# Shaping a minibinder against a methionine-rich patch of an SCP2 protein

The target was an SCP2 sterol-binding domain-containing protein from Bacteroidota. Its site centred on a helical stretch rich in methionine, whose flexible, nonpolar side chain can mould itself against aliphatic and aromatic partners.

Target sequence: MDVKKFLFDLPNKANPDVLEGMSTLFHFDVADAGQFTVQLENGKLSVTEGFSGEPSCKVTTSAESFSKLISGDLNPMMAMMTGKLKISNPGEMLKYAKVFGLM

Starting minibinder, 89 residues: SLSPREKLEKDKKEFAEFIKKDIKKVKTLEDFEDLKARIIFNREVILKKAKKEMGLTEEEVEEEEKELFPPDILKILDEKLEEVEKASQ

Predicted starting complex, target first:
């Protein structure tokens, strides 16, 4: 799994019905893959490299763990307990997890 | 008195025993979420104390973090989580 490709493909896979009226900004810090900003604003989902803006939620993980989370080979609750996935704002993550294809 | 390493090893042992004891009380997904929060909190306390007292690098902290979850503990947690997720459906 290519983490950067997955994230940059999110605008192409986003469900327009769930984008309406939503506004959020996430930072993804993915060891061995890079740092990314995922922003939802004015019904548009965008992804850029690096950290920009003020995040509502920061996600810290590794390329290996991220790939396993997406494939379903790693349960998110197990990942959080063991430190393989760190989420600064779990409520915000739950709200947008379907949009991001992560949960 | 115990050295910083001895304190850390004692904390790891107590952390494992805490999970083994409390997992027996978990019956629902809500119970598991509560245990998860306590595991995360205790893990952070243990690692922050060890990092400060032993001068650990981030890489060394990650290695100690892995040791908080030996295979038998991971198995117990994973099996209980699967059990309560099925029961919640």
């Amino acid at each position: 799994m290519d983490v950067k490709k997955f994230l940059f493909d999110l605008p192409n896979k986003a469900n327009p019905d769930v984008l309406e009226g939503m506004s959020t900004l996430f930072h993804f810090d993915v060891a061995d893959a890079g740092q990314f900003t995922v922003q939802l604003e004015n019904g548009k989902l965008s992804v850029t490299e690096g950290f920009s803006g003020e995040p509502s939620c920061k996600v810290t993980t590794s390329a290996e763990s991220f790939s396993k989370l997406i494939s379903g080979d790693l349960n998110p609750m197990m990942a959080m307990m063991t430190g393989k996935l760190k989420i600064s704002n779990p409520g915000e993550m739950l709200k947008y997890a379907k949009v991001f294809g992560l949960m | 008195s115990l050295s910083p390493r001895e304190k850390l090893e004692k904390d790891k042992k107590e952390f494992a025993e805490f999970i083994k004891k409390d997992i027996k009380k978990v019956k629902t997904l809500e119970d598991f979420e509560d245990l998860k929060a306590r595991i995360i909190f205790n893990r952070e306390v243990i690692l922050k104390k060890a990092k400060k007292e032993m001068g650990l690098t981030e890489e060394e902290v990650e290695e100690e973090e892995k040791e908080l979850f030996p295979p038998d503990i991971l198995k117990i947690l994973d099996e209980k989580l699967e059990e309560v997720e099925k029961a919640s459906q």

Nothing here was tested at the bench: the structures and all effects on binding were computed predictions.

In the starting complex, binder helix 2 laid Phe32, Glu33, Lys36, Ile39 and Ile40 across the target's Met77, Met80 and Met81. Helix 3 supplied Glu65, the following loop supplied Phe69, and helix 4 lay against the target's Asn75, Met77, Met78 and Met81. Each mutant carried one substitution in the best design so far and was compared with that design. All substitutions were in the binder, and every methionine named here belongs to the target.

## Helix 4 and the loop before it

Leu74Phe, in helix 4, was expected to hurt binding greatly. The leucine had only grazed the target's Met78 and Thr82, yet with phenylalanine the binder could not be placed reliably. A rigid ring may not have fitted where the smaller leucine did.

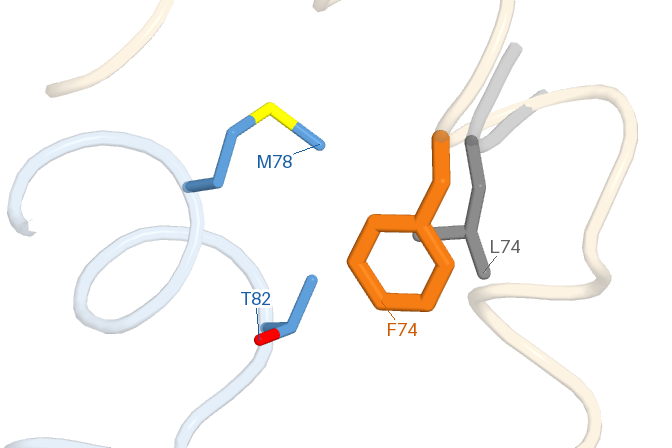
Leu74Phe overlaid on the earlier pose, with the old side chain in gray, the new one in orange and the target's Met78 and Thr82 in blue. These views use one predicted model apiece and draw its polar contacts as dashes; some don't hold up in repeat predictions, and the text doesn't count them.

For Leu74Ser, at the same position, the predicted effect was negative. The light contacts with the target's Met78 and Thr82 again gave way to an uncertain binding arrangement. Since both a larger ring and a small polar residue fared worse, leucine's size and nonpolar character probably both mattered.

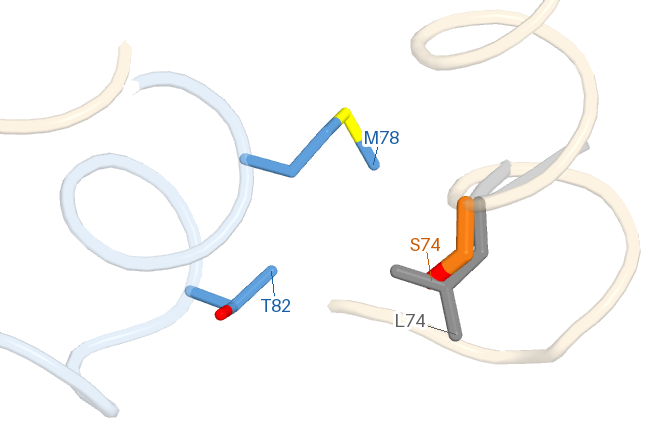
Leu74Ser overlaid on the earlier pose, beside the target's Met78 and Thr82.

The loop substitution Phe69Leu was expected to hurt. Phenylalanine had rested against the target's Met81 and Thr82, whereas leucine kept no lasting contact and the binder sat differently. Aromatic rings pair well with methionine, and a smaller hydrophobic side chain apparently could not stand in.

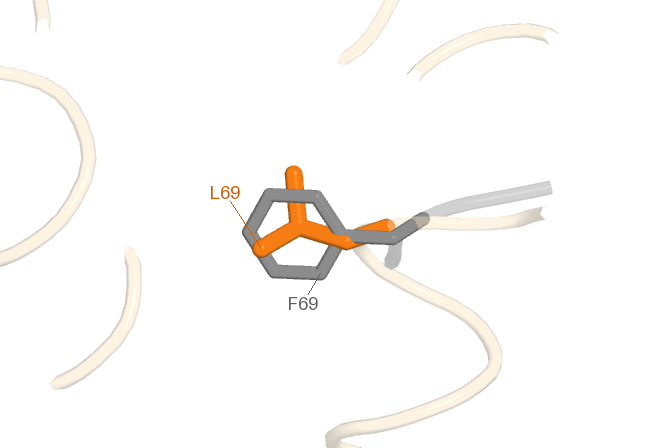
Phe69Leu, with the old binder overlaid on the new pose and no target residue near enough to draw.

## Helix 2 along the methionines

Glu33Gln, in helix 2, had an essentially neutral predicted effect and was not kept. Glutamate had lain against Met77, while glutamine only brushed it, and the binder's Asp78 lost its contact with Met78. Neither those contacts nor the negative charge seemed essential.

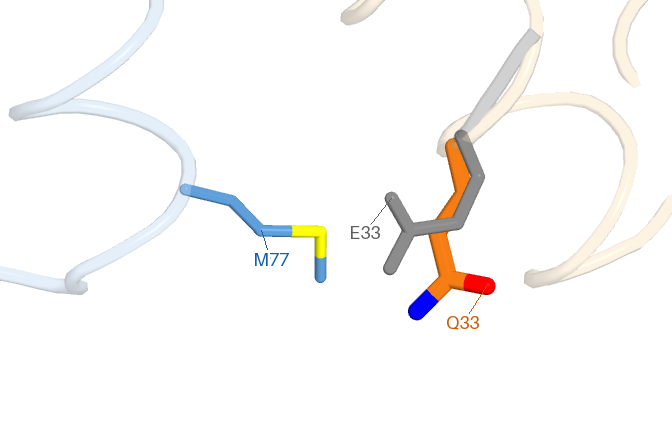
Glu33Gln beside the target's Met77.

Further along the helix, Ile39Thr had a negative predicted effect. Isoleucine had nestled against Met81, but threonine made no consistent contact and the binder adopted another orientation. Both residues branch close to the backbone, so the likely cause was threonine's shorter reach and polar hydroxyl, which offer a methionine less nonpolar surface.

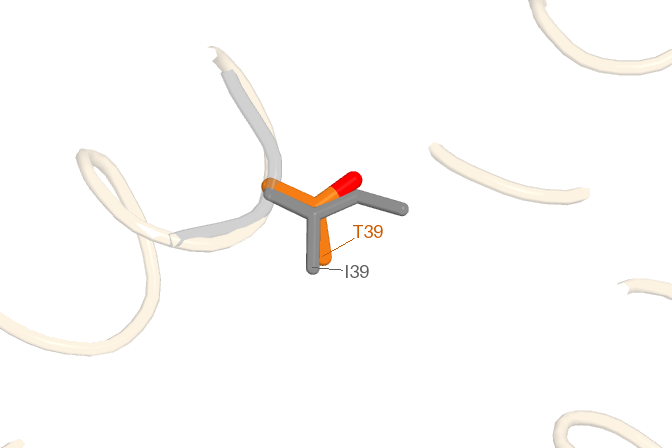
Ile39Thr, with the old binder overlaid on the new pose and no target residue within drawing range.

The Glu33Arg mutant was expected to hurt binding. Arginine only skimmed Met77, where glutamate had made fuller contact. Glutamine had loosened the same contact without penalty, so the contacts alone did not explain this result; the greater bulk or reversed charge may have contributed.

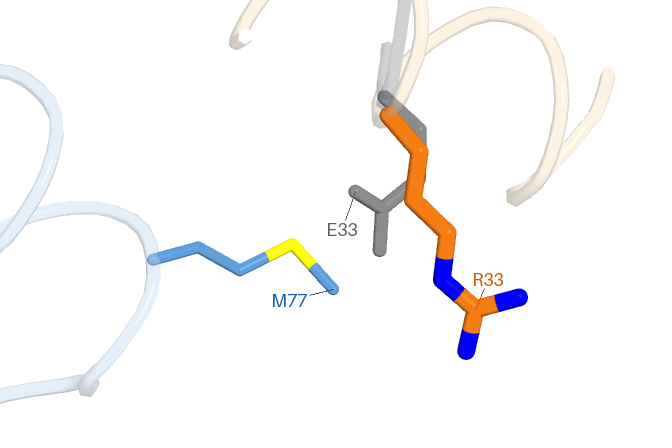
Glu33Arg next to the target's Met77.

## The contact faces of helices 3 and 4

With Leu81Gln, in helix 4, the predicted effect was negative. The binder's leucine had spanned the target's Asn75, Met77 and Met78, and the mutant had no dependable placement. A polar amide was probably a poor replacement against two methionines, which do little to satisfy its hydrogen-bonding groups.

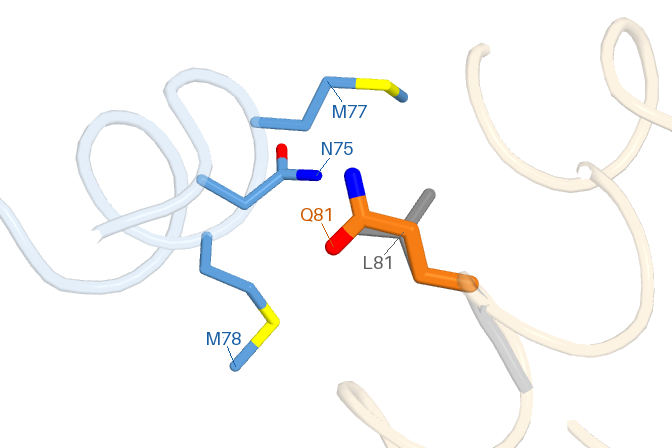
Leu81Gln overlaid on the earlier pose, with the target's Asn75, Met77 and Met78.

In helix 3, Glu65Tyr was expected to hurt. Glutamate had formed a salt bridge with the target's Lys86, which uncharged tyrosine could not reproduce, and the mutant's position on the target was uncertain. The charge pair may have helped to orient this version of the binder.

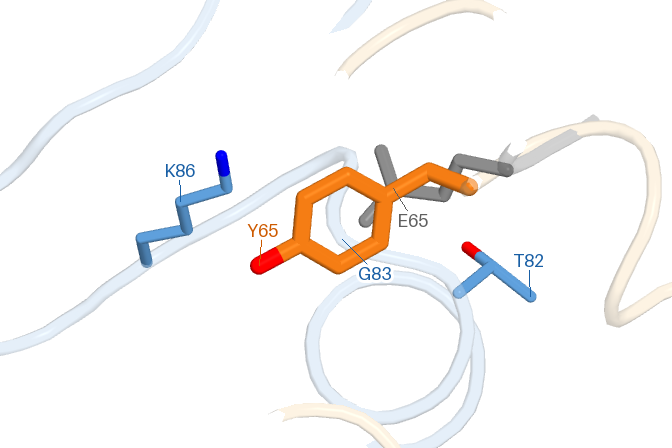
Glu65Tyr with the target's Thr82, Gly83 and Lys86.

## Helix 2 around the contact face

Asn42Lys, in helix 2, was expected to help, and this mutant became the best design so far. Neither asparagine nor lysine touched the target consistently, so direct contacts did not account for the gain. Lysine generally favors a helix more than asparagine does, which offered one possible reason.

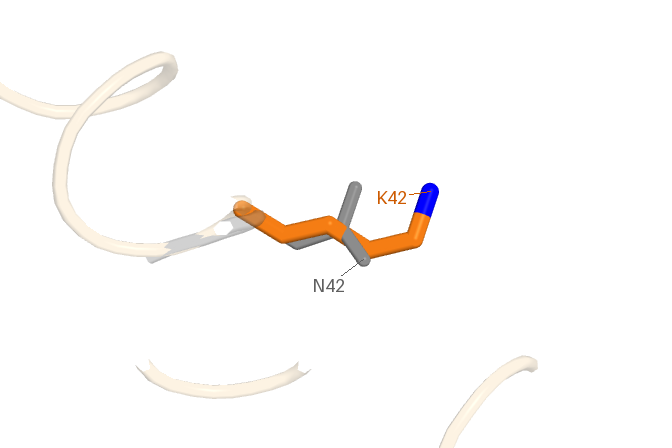
Asn42Lys, with no target residue close enough to draw.

Added to the design carrying Lys42, Leu29Glu had a negative predicted effect. In that design Leu29, early in helix 2, leaned on Met77, while glutamate found no regular partner on the target. Trading a hydrophobic side chain for a charged one probably removed useful cover from the methionine.

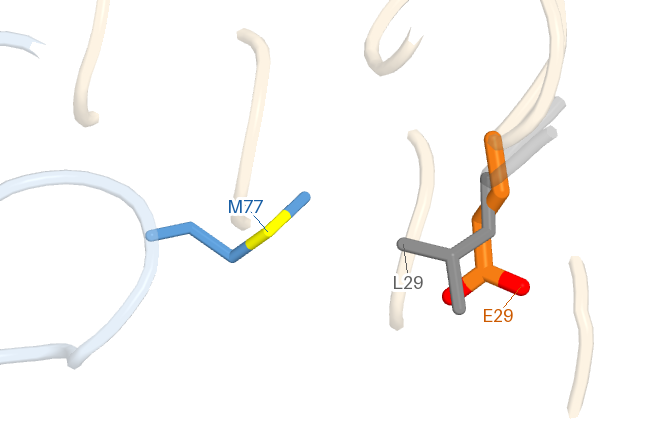
Leu29Glu near the target's Met77.

Glu33Ala was expected neither to help nor to hurt, and glutamate stayed. The contact with Met77 became marginal, while the binder's Arg43 no longer sat near the like-charged Lys86 of the target. Together with the glutamine mutant, this suggested that position 33 contributed little packing of value, although it had not tolerated arginine.

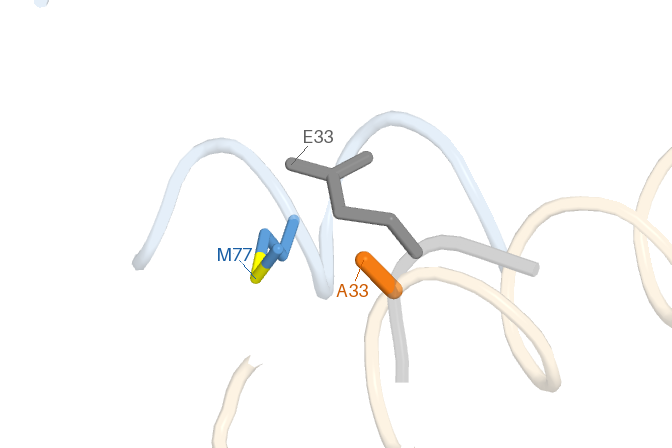
Glu33Ala beside the target's Met77.

The predicted effect of Phe41Lys, also in helix 2, was positive, and it joined Lys42 in the best design so far. Neither side chain had a lasting target contact, but the binder shifted. Its Arg43 and Glu65 gained packing against the target's Thr82, and its Phe69 reached Met78. In exchange, binder residues Glu33 and Lys36 left Met77, and Ile40 left Met80. The benefit was presumably indirect, perhaps arising from this new seating.

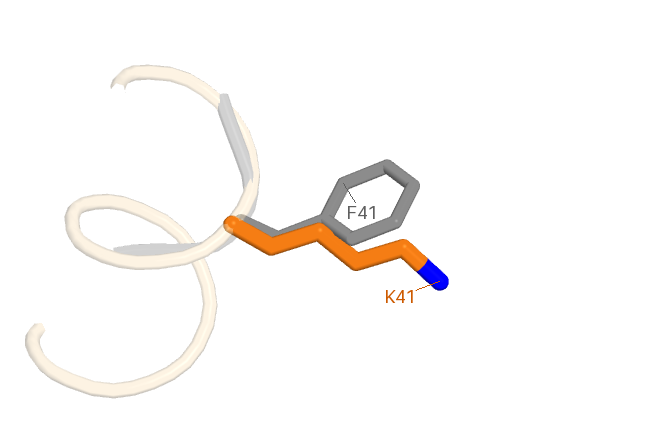
Phe41Lys, with the old binder overlaid on the new pose and no target residue near enough to show.

## The far end of helix 4

Glu85Val was expected to help, and it was carried forward with both lysines. In the preceding design, glutamate lay against the target's Pro90, Gly91 and Leu94 and formed a hydrogen bond to the Gly91 backbone. Valine gave up that bond but kept all three neighbors. A compact hydrophobic group probably suited this nonpolar patch better than a carboxylate, which is costly to withdraw from water.

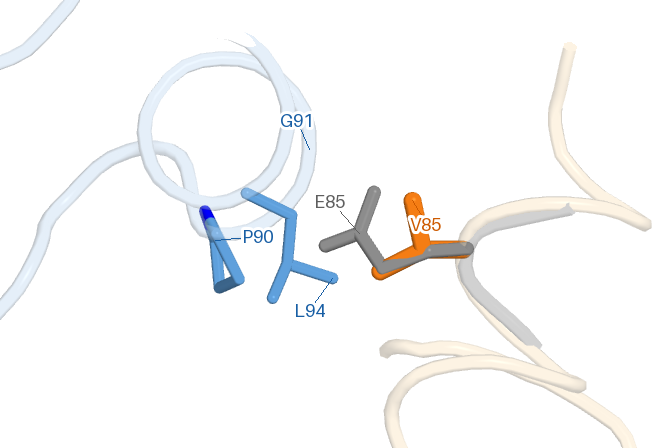
Glu85Val with the target's Pro90, Gly91 and Leu94.

## The methionine cluster

Phe32Arg, in helix 2, left predicted binding about the same and was not adopted. Phenylalanine had pressed against Met77 and Met81. Arginine made only glancing contacts with the target's Met77, Met80, Met81 and Pro90, and the binder's Lys36 lost Met80. The contacts did not explain why this looser packing was tolerated.

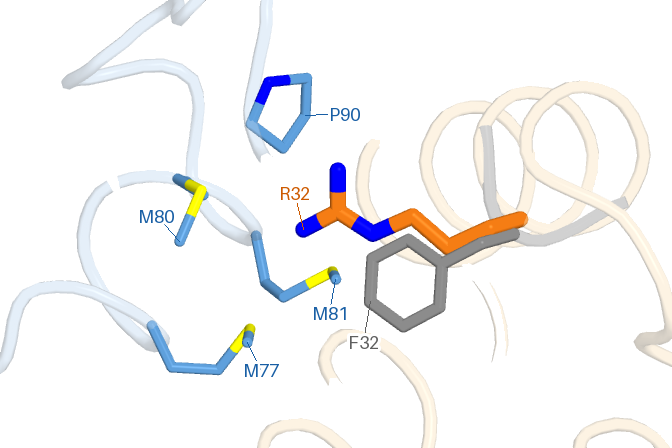
Phe32Arg among the target's Met77, Met80, Met81 and Pro90.

One helical turn away, Lys36Tyr was expected to hurt. Tyrosine retained lysine's packing with Met80 and Met81 and added a hydrogen bond to the Met80 backbone, while the binder's Arg43 gained one to the Met81 backbone. However, the binder's Phe32 lost Met77 and its Lys66 lost Met78. The new hydrogen bonds may have been worth less than the methionine packing surrendered elsewhere.

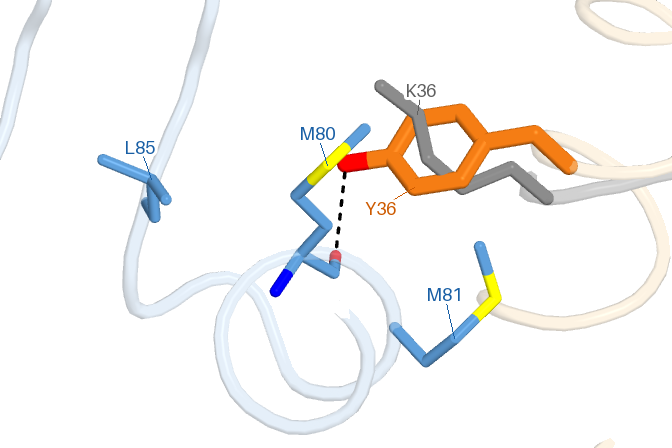
Lys36Tyr with the target's Met80, Met81 and Leu85.

For Leu74Tyr, in helix 4, the predicted effect was negative. By this stage leucine lay against the target's Asn75, Met77 and Met78. Tyrosine kept only Asn75, and the binder's Lys36 also parted from Met80. As with phenylalanine and serine, the result pointed to a preference for a medium-sized aliphatic side chain here.

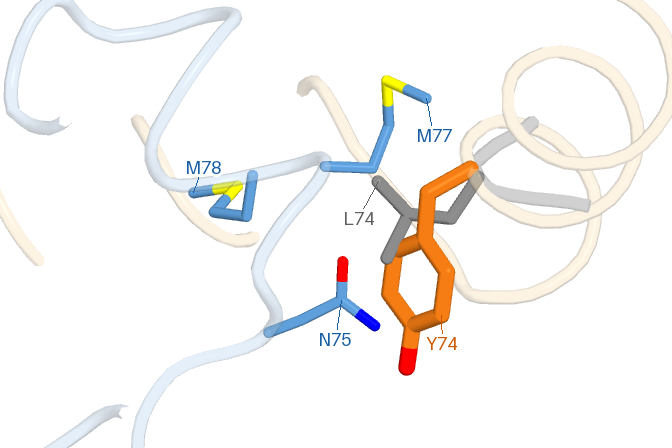
Leu74Tyr with the target's Asn75, Met77 and Met78.

## The rim at the target's Thr82

Arg43Gln, in helix 2, was expected to make little difference, so arginine remained. Both side chains rested on the target's Thr82, suggesting that this contact did not require a positive charge. The mutant also brought the binder's Glu62 near the target's Glu64, a pairing of like charges with no evident net cost.

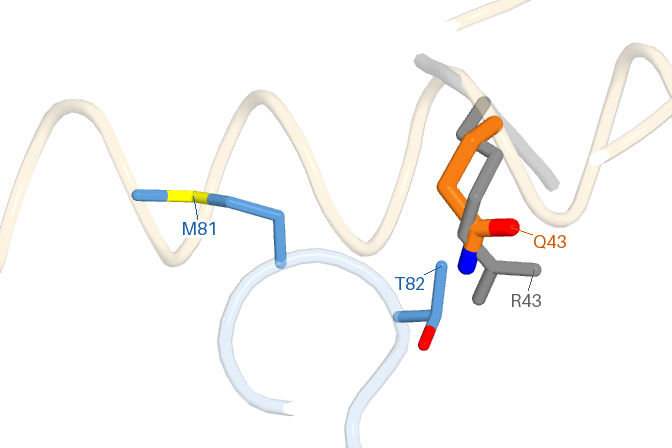
Arg43Gln beside the target's Met81 and Thr82.

Glu65Tyr, now made in the design carrying Lys41, Lys42 and Val85, had a neutral predicted effect and was not retained. Glutamate had touched the target's Thr82; tyrosine held no persistent contact, and the binder's Lys66 lost Met78. Earlier, this helix 3 substitution had removed a salt bridge to the target's Lys86. Here there was no such bridge to lose, which may explain the milder outcome.

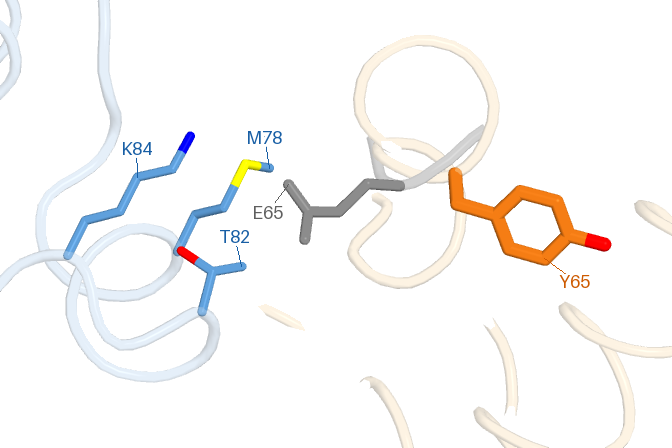
Glu65Tyr with the target's Met78, Thr82 and Lys84.

## The interface as a whole

The best design overall combined Phe41Lys, Asn42Lys and Glu85Val. Their joint predicted effect relative to the start was strongly positive, and the interface was modelled with confidence.

Final sequence: SLSPREKLEKDKKEFAEFIKKDIKKVKTLEDFEDLKARIIKKREVILKKAKKEMGLTEEEVEEEEKELFPPDILKILDEKLEEVVKASQ

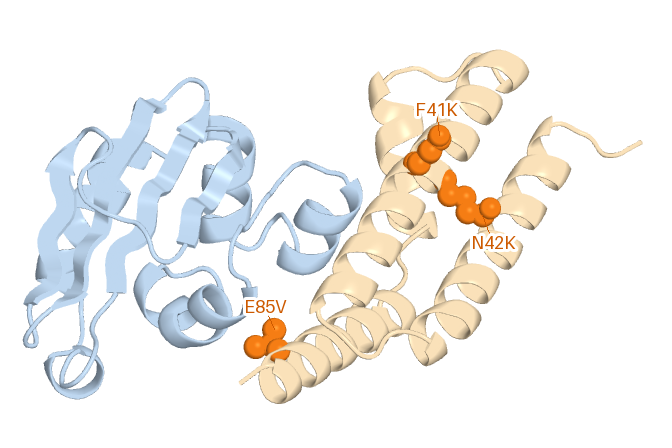
The final complex, with the target in pale blue, the binder in pale orange and the side chains that differ from the start as orange spheres.

The predictions favored a binder that covered the target's methionines with well-fitted nonpolar side chains. The clearest preferences in the binder were for isoleucine at position 39 against Met81, phenylalanine at 69 against Met78 and Met81, leucine at 74 against Met77 and Met78, and leucine at 81 against Met77. Lysine was preferred to tyrosine at 36, where it lay along Met80 and Met81. The binder's Ile40, Lys66, Leu77 and Asp78 also touched the cluster but were never varied.

Beside the cluster, the target's Pro90, Gly91 and Leu94 favored valine over glutamate at binder position 85. Leucine was likewise preferred to glutamate at 29, which finished against that proline. Away from direct contact, lysines were favored at 41 and 42. Binder positions 32, 33 and 43 accepted some substitutions without benefit, as did 65 once it no longer formed a salt bridge.

The changes to avoid, according to the predictions, were polar replacements at binder positions 29, 39, 74 and 81, aromatic rings at 74, tyrosine at 36, arginine at 33 and loss of the ring at 69. Extra hydrogen bonds did not appear to repay a loss of close packing against the methionines.